Minibinder substitutions against a GUN4 domain-containing protein

The target is a GUN4 domain-containing protein from Oscillatoriaceae.

Target sequence: MTNKFSQLQNLLVVKNWQEADRETRRIMLKIAGAEQRDNLLLTQKDIEKFPCNDLIIIDRLWLKYSQKRFGFSMINNIYQKVQRNYAQLAEIVGWRIGDRWLNYDNIIFDINAPVGHLPVSWLVPTTFGMYWQARFARVG

Starting binder sequence: PRSRRAGLSPSLRALFVYYREKYRRVLSLRRSNDISDEEAFDLVHKVFSDFFSRVGDDDEEAEAFFSFFLED

The predicted pose of the binder on its target:
């Protein structure tokens, strides 16, 4: 049991999906050493260096407490099924409705959200999400 | 020959600049403690969602924007 994942687990156990999503972002920024940077983002280099084991642990927690509906691996599974078309991924997982990408206030923090809807909190960036799903899931 | 930087139309480049400046303004507000970290993240999310709603679903343009966005 590691200290850095304990808060995420507690939030998932009680089904506080929004705070679990925000905690996932906080953990990932901290693991990447980006917490002190002013840019609020992970670079492509940060994502490429991100420890595979930490990504796997985060994914397993989301899968375990969401009845396998949420997690990076679920998002990546859908991404591969749509032949790495990120806009189609976003439509299926519910980040995009019609031609509109949802603001954070419109994200569905509920177990009944589309499969793969969470986590989402670092951004709904086509490029960021694509890098996370394609690169980190494959490294494992 | 489609270097993303060499292939940007003037109107697409202007749009990239516009959204990059909105993002930089959010960072400035956070740095000055005018907004909280969570407010800053929500506003950054809005910058990206608004941008992608405008540019459609072209993965190459999204990748070019991200590269342009972090070009510091």
């Amino acid at each position: 049991m590691t200290n850095k994942f304990s808060q995420l687990q507690n939030l998932l156990v009680v089904k506080n999906w929004q705070e679990a999503d925000r905690e996932t972002r906080r953990i990932m920024l901290k693991i990447a050493g980006a917490e002190q940077r002013d840019n609020l983002l992970l670079t492509q280099k940060d994502i490429e260096k991100f420890p595979c084991n930490d990504l796997i642990i985060i994914d397993r927690l989301w899968l375990k407490y969401s009845q396998k509906r949420f997690g990076f691996s679920m998002i990546n599974n859908i991404y591969q099924k749509v032949q790495r078309n990120y806009a189609q991924l976003a439509e299926i997982v519910g980040w995009r409705i019609g031609d509109r990408w949802l603001n954070y206030d419109n994200i569905i923090f509920d177990i009944n959200a589309p499969v793969g809807h969470l986590p989402v909190s670092w951004l709904v960036p086509t490029t960021f999400g694509m890098y996370w799903q394609a690169r980190f899931a494959r490294v494992g | 020959p489609r270097s993303r930087r060499a292939g940007l139309s003037p109107s697409l480049r202007a749009l990239f600049v516009y959204y990059r400046e909105k993002y930089r303004r959010v960072l400035s507000l956070r740095r000055s403690n005018d907004i909280s970290d969570e407010e800053a993240f929500d506003l950054v999310h809005k910058v990206f969602s608004d941008f992608f709603s405008r540019v459609g679903d072209d993965d190459e343009e999204a990748e070019a924007f991200f590269s342009f966005f972090l070009e510091d």

All structures and outcomes here are computational predictions assessed at the binding interface, not measurements.

The first candidate is Glu38→Tyr + Phe69→Trp. The binder's Glu38 salt-bridges to target Arg22 but lies near target Glu19, while Phe69 rests on target Leu41. Predicted binding is reduced, so the starting design remains the parent. Tyr38 hydrogen-bonds to Glu19 but gives up the salt bridge, a plausible cost, and Trp69 finds no steady partner.

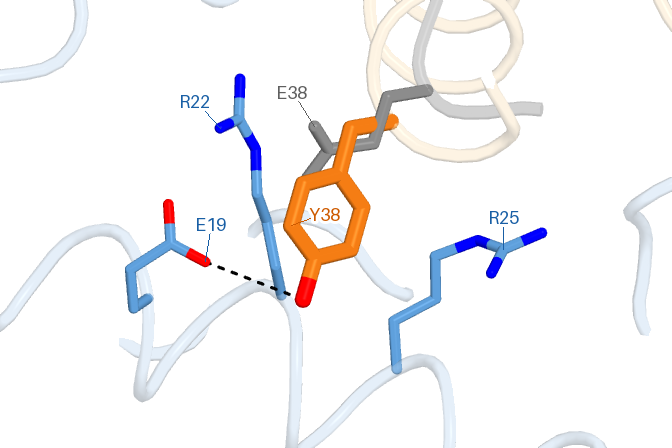
Glu38→Tyr beside target Glu19, Arg22 and Arg25, with the old side chain gray, the new one orange and target residues blue. Only one of the repeated predictions is pictured each time, with dashes for its possible hydrogen bonds; the text follows the consensus of the predictions, so the two can differ.

Next comes Arg30→Tyr + Ser53→Thr + Ala62→Ile. In the parent, Arg30 touches target Leu40, Ser53 hydrogen-bonds to the backbone of target Trp101, and Ala62 meets target Thr126 and Thr127. The combination is predicted to be beneficial and becomes the parent. Tyr30 covers target Asp38 as well as Leu40, Thr53 keeps its hydrogen bond and adds target Arg100, and Ile62 reaches target Met130. Added packing probably helps, though no single substitution can be credited.

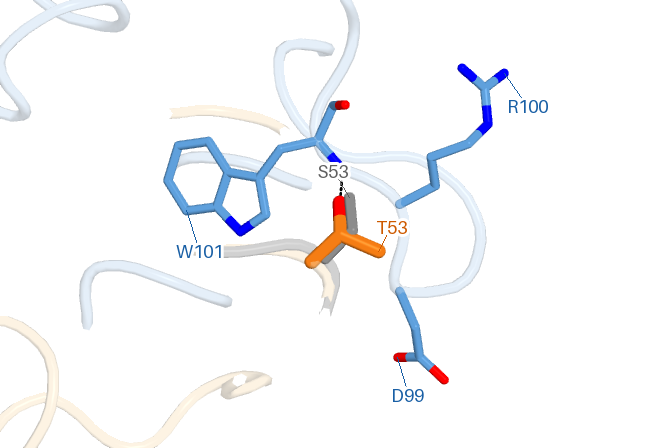
Ser53→Thr with target Asp99, Arg100 and Trp101.

Val44→Ile + Ser49→Gln alters the binder's second helix, where Val44 grazes target Leu40 and Leu41, and Ser49 touches target Trp101 and hydrogen-bonds to target Asn103. This candidate is inferior by the score. Ile44 settles against Leu40 and Gln49 bonds to the Trp101 backbone instead, while the first helix loses contacts with target Asn39. The larger side chains may disturb how the binder sits.

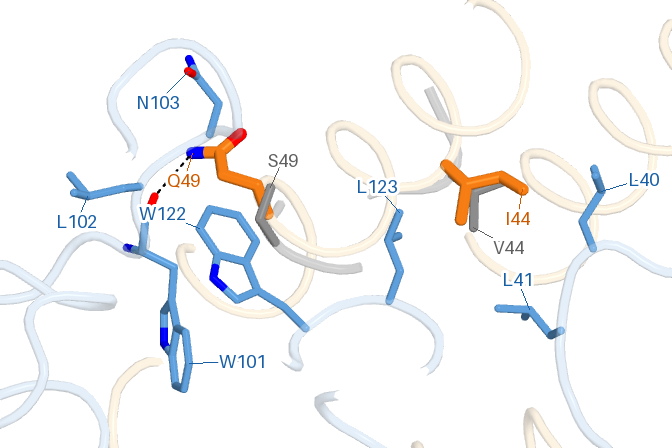
Val44→Ile + Ser49→Gln near target Leu40, Leu41, Trp101 and Asn103.

In Arg31→Asn + Thr53→Tyr, both original residues donate or accept hydrogen bonds: Arg31 with target Asp38 and Asn39, Thr53 with the backbone of target Trp101. The pair is predicted to be strongly deleterious. No reliable binding geometry emerges, so contacts cannot show which substitution is responsible.

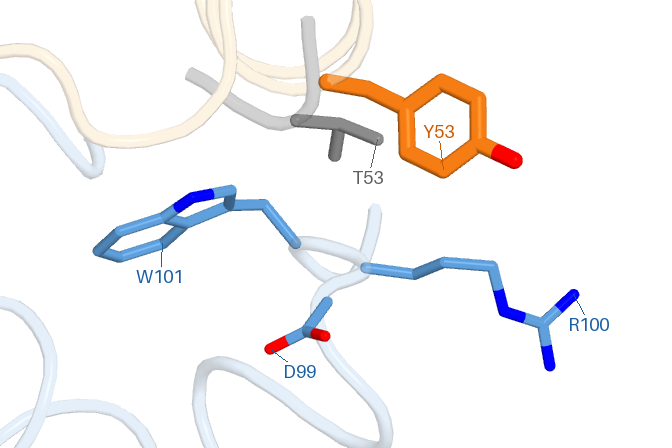
Thr53→Tyr with target Asp99, Arg100 and Trp101.

Asp59→Asn acts alone on a third-helix residue that leans on target Tyr86. Predicted binding is improved, and this becomes the parent. Asn59 hydrogen-bonds to the backbone of target Arg84 and Tyr86 and touches target Asn85. Unlike a carboxylate, an amide can donate hydrogen bonds to backbone carbonyls, which likely suits this stretch of the target.

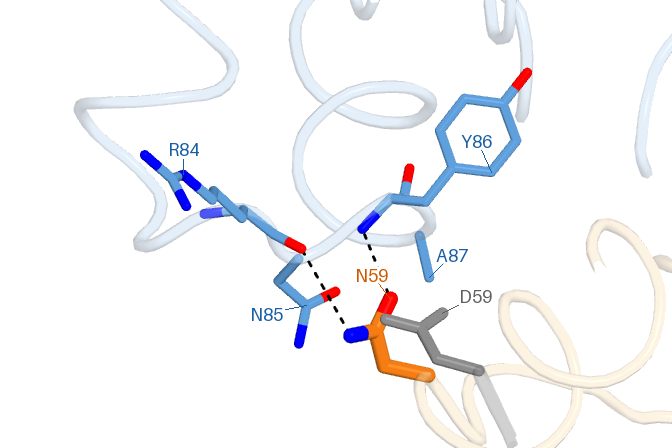
Asp59→Asn with target Arg84, Asn85, Tyr86 and Ala87.

Tyr30→Leu + Val44→Gln replaces the ring lying across target Asp38 and Leu40 and the valine now against target Leu40 and Leu41. Predicted binding is greatly reduced. Each new residue retains only Leu40, and binder Arg31 loses some of its hydrogen bonding. Thinner coverage of this loop, with a polar amide beside its leucines, may be the cause.

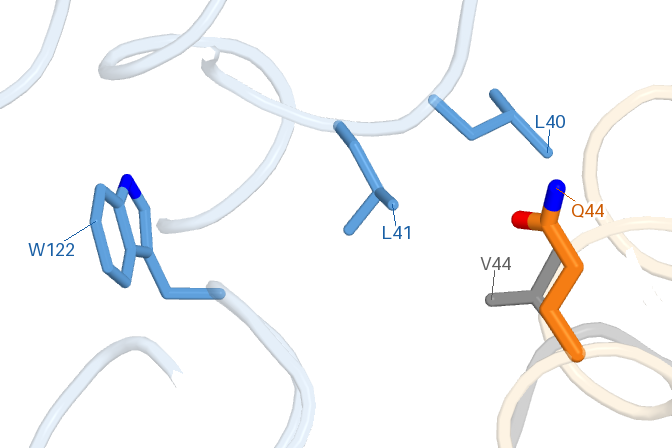
Val44→Gln with target Leu40, Leu41 and Trp122.

The next candidate is Arg31→Glu + Ala40→Met. Binder Arg31 hydrogen-bonds along the target's Arg37–Asn39 loop, and binder Ala40 touches target Leu40. By the score, the result is far inferior to the parent. Met40 keeps the leucine contact, but Glu31 loses the hydrogen bonds and brings negative charge close to target Asp38, which probably repels it.

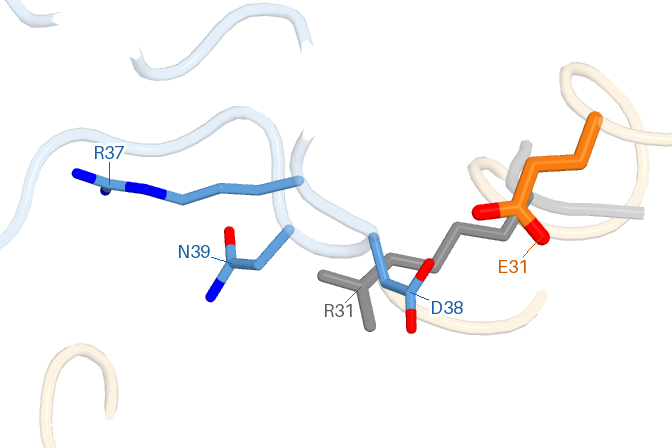
Arg31→Glu with target Arg37, Asp38 and Asn39.

Arg31→Phe + Glu71→Arg changes the same loop-binding arginine and a tail residue with no stable target contact. These substitutions are predicted to be deleterious. Phe31 lies against target Asp38 without hydrogen bonds, and Arg71 stays free. The loop seems to need the polar contacts that arginine supplies.

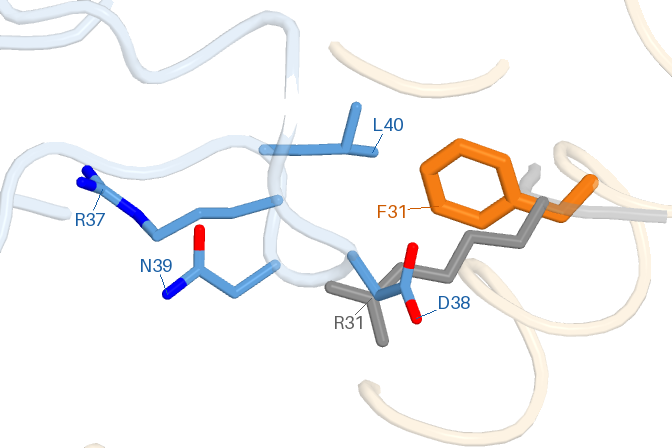
Arg31→Phe with target Arg37, Asp38, Asn39 and Leu40.

Phe41→His + Val44→Ile + His45→Arg reworks the middle of the second helix. Phe41 nestles among target Arg25, Leu29 and Leu40, Val44 touches target Leu40 and Leu41, and His45 bonds to the backbone of target Leu102 while contacting Asn103 and Tyr104. Predicted binding is sharply reduced. His41 hydrogen-bonds to Arg25 but loses Leu29, Ile44 holds only Leu40, and Arg45 only Tyr104. Lost packing and the missing backbone bond could both contribute.

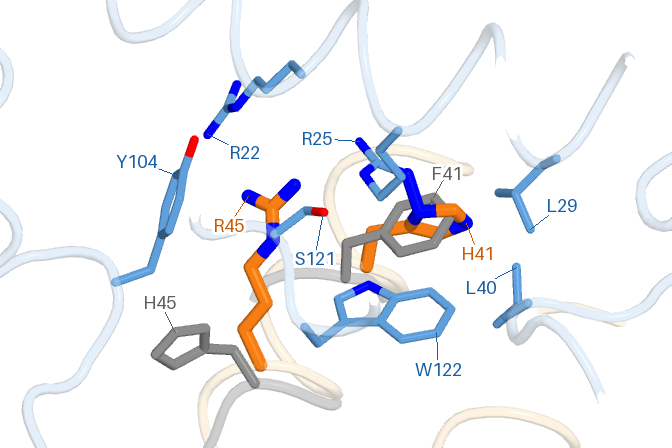
Phe41→His + His45→Arg near target Arg25, Leu29, Leu40 and Tyr104.

Glu38→Asp + Phe69→Val shortens the acid paired with target Arg22 and removes the ring on target Leu41. The candidate is superior by the score and becomes the parent. Binder Asp38 forms salt bridges with target Arg22, Arg25 and Arg26, while Val69 hardly reaches Leu41. The shorter acid appears better placed in this basic cluster, although its effect is not isolated.

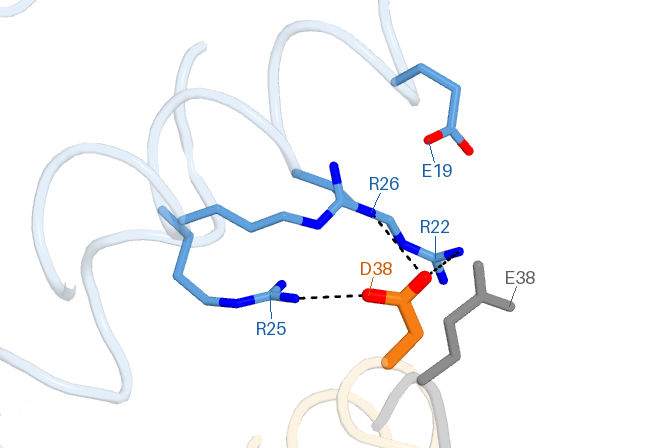
Glu38→Asp with target Glu19, Arg22, Arg25 and Arg26.

In Leu27→Pro + Phe41→Met, the original leucine contacts target Asn39 and Leu40, and the phenylalanine now spans target Arg25, Leu29, Leu40, Val124 and Pro125. The pair is predicted to be highly deleterious. The binder shifts, with Pro27 only brushing target Asp38 and Met41 keeping only Arg25. Proline may distort the first helix, and methionine apparently cannot fill the ring's space.

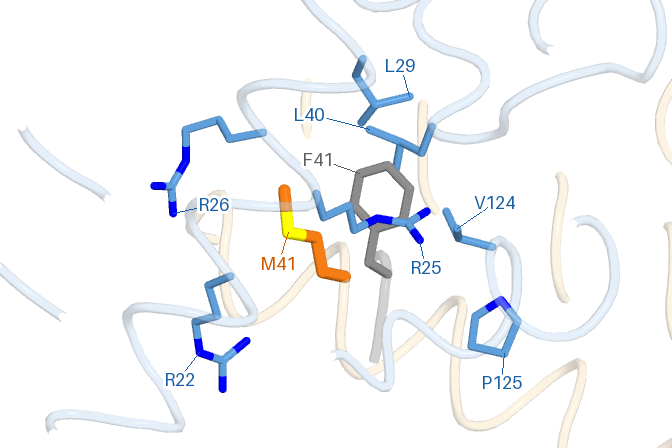
Phe41→Met near target Arg25, Leu29, Leu40, Val124 and Pro125.

Phe41→Asn + Val44→Tyr substitutes that same ring and the nearby valine, now on target Val124. Predicted binding is reduced. Asn41 touches only target Arg25, whereas Tyr44 contacts target Arg25, Leu40 and Leu41 and hydrogen-bonds to Arg25 and the backbone of target Ser121. The tyrosine may partly make up for the missing phenylalanine.

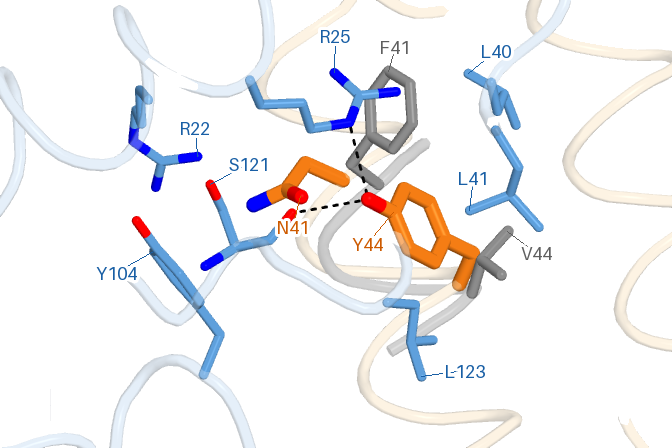
Phe41→Asn + Val44→Tyr near target Arg25, Leu40, Leu41 and Ser121.

Lys46→Arg + Phe52→Leu involves a lysine against target Asn103 and a ring against target Trp101 and Phe128. The change is predicted to be beneficial and is carried forward as the parent. Arg46 adds a salt bridge to target Asp105, Leu52 preserves both aromatic contacts, and binder Phe48 also reaches Phe128. The charge pair, a better hydrophobic fit or both may account for the gain.

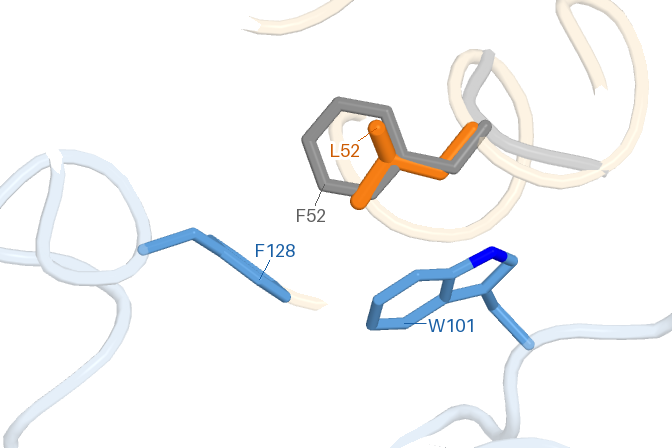
Phe52→Leu with target Trp101 and Phe128.

Next is Phe41→Asn + Phe48→Lys + Ser49→Ile. Phe41 occupies its pocket by target Leu29, Phe48 touches target Leu41 and Phe128, and Ser49 contacts target Trp101 and bonds to the backbone of target Leu102. This candidate is markedly inferior by the score. The binder moves: Asn41 holds only target Arg25, Lys48 bonds to the backbone of target Trp122 and Leu123, and Ile49 touches Trp101 and target Asn103 without a hydrogen bond. The new polar contacts probably cannot replace the aromatic packing.

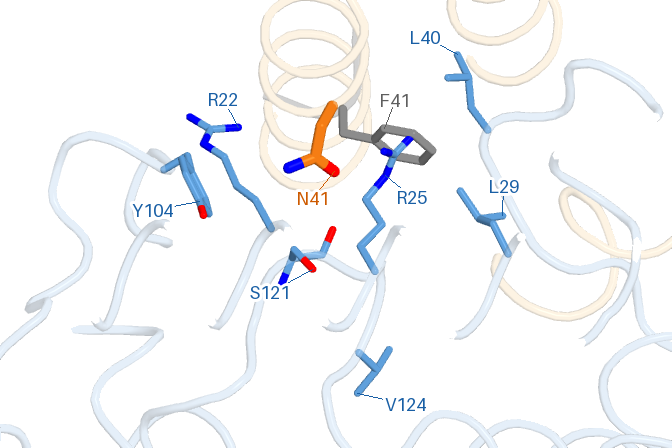
Phe41→Asn near target Arg25, Leu29, Leu40 and Val124.

Ser3→Ala + Asp37→Lys changes binder residues that have no steady contact with the target. Predicted binding is essentially unchanged, and the parent is kept. Ala3 stays free and Lys37 reaches target Leu40. Binder Arg31 gains a salt bridge while binder Asp38 and Arg46 each give one up, so gains and losses may cancel.

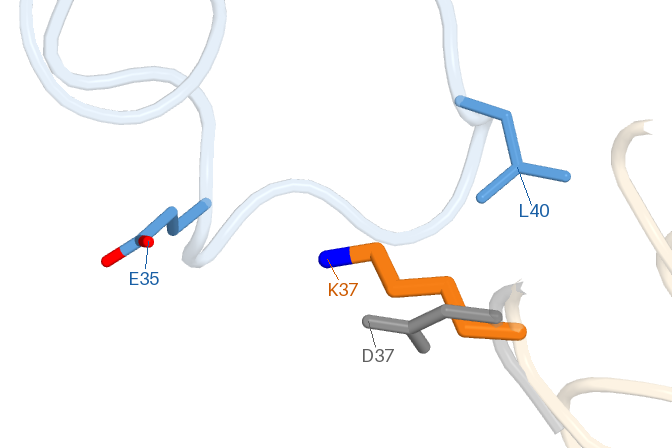
Asp37→Lys with target Glu35 and Leu40.

Tyr23→Trp + Leu52→Glu replaces the tyrosine on target Leu40 and Leu41 and the leucine on target Trp101 and Phe128. The pair is predicted to be severely deleterious. The model yields no dependable placement for the binder. Burying a charge against aromatic rings is a plausible cause, but the bulkier Trp23 could also matter.

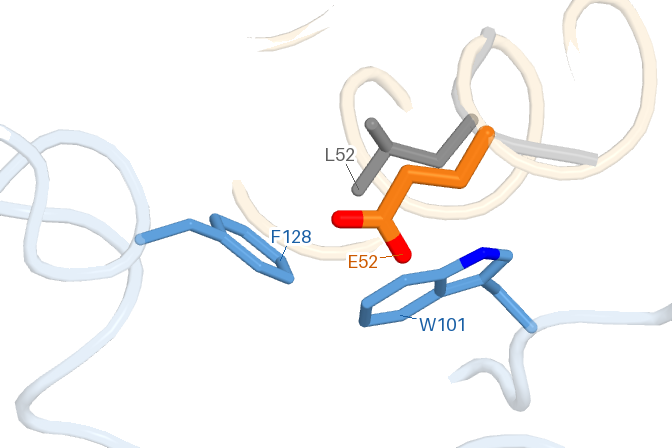
Leu52→Glu, overlaid on the parent's pose, with target Trp101 and Phe128.

The best design is the parent established by Lys46→Arg + Phe52→Leu, and it also carries Arg30→Tyr, Glu38→Asp, Ser53→Thr, Asp59→Asn, Ala62→Ile and Phe69→Val. Its predicted binding is greatly improved over the start, with a confidently modelled interface.

Final binder sequence: PRSRRAGLSPSLRALFVYYREKYRRVLSLYRSNDISDDEAFDLVHRVFSDFLTRVGDDNEEIEAFFSFVLED

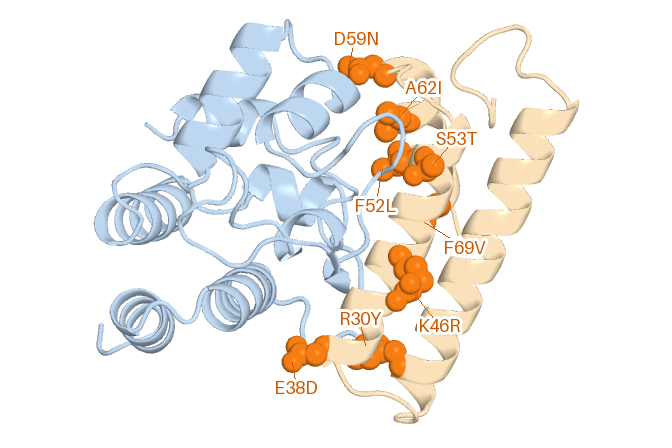
The final complex, with the target pale blue, the binder pale orange and side chains that differ from the start as orange spheres.

Against this target, the predictions favor a hydrophobic center: binder Phe41 by target Leu29, Leu40 and Val124, Phe48 and Leu52 around target Phe128, and compact Val44 between the phenylalanines. Binder Tyr23, Leu27 and Tyr30 cover target Leu40, while Ile62 and Phe66 pack near target Tyr86 and Met130.

Around that center they favor matched polar groups: a short acid at binder position 38 for the target's arginine cluster, Arg31 for the target's Arg37–Asn39 loop, and Arg46 near target Asp105. Binder His45, Ser49, Thr53 and Asn59 supply hydrogen bonds to the target backbone. The predictions disfavor replacing Phe41 or Arg31, enlarging Val44 or Ser49, charging positions 48 or 52, and placing proline in the first helix. Only Asp59→Asn is tested alone, so the other preferences are inferred from combinations.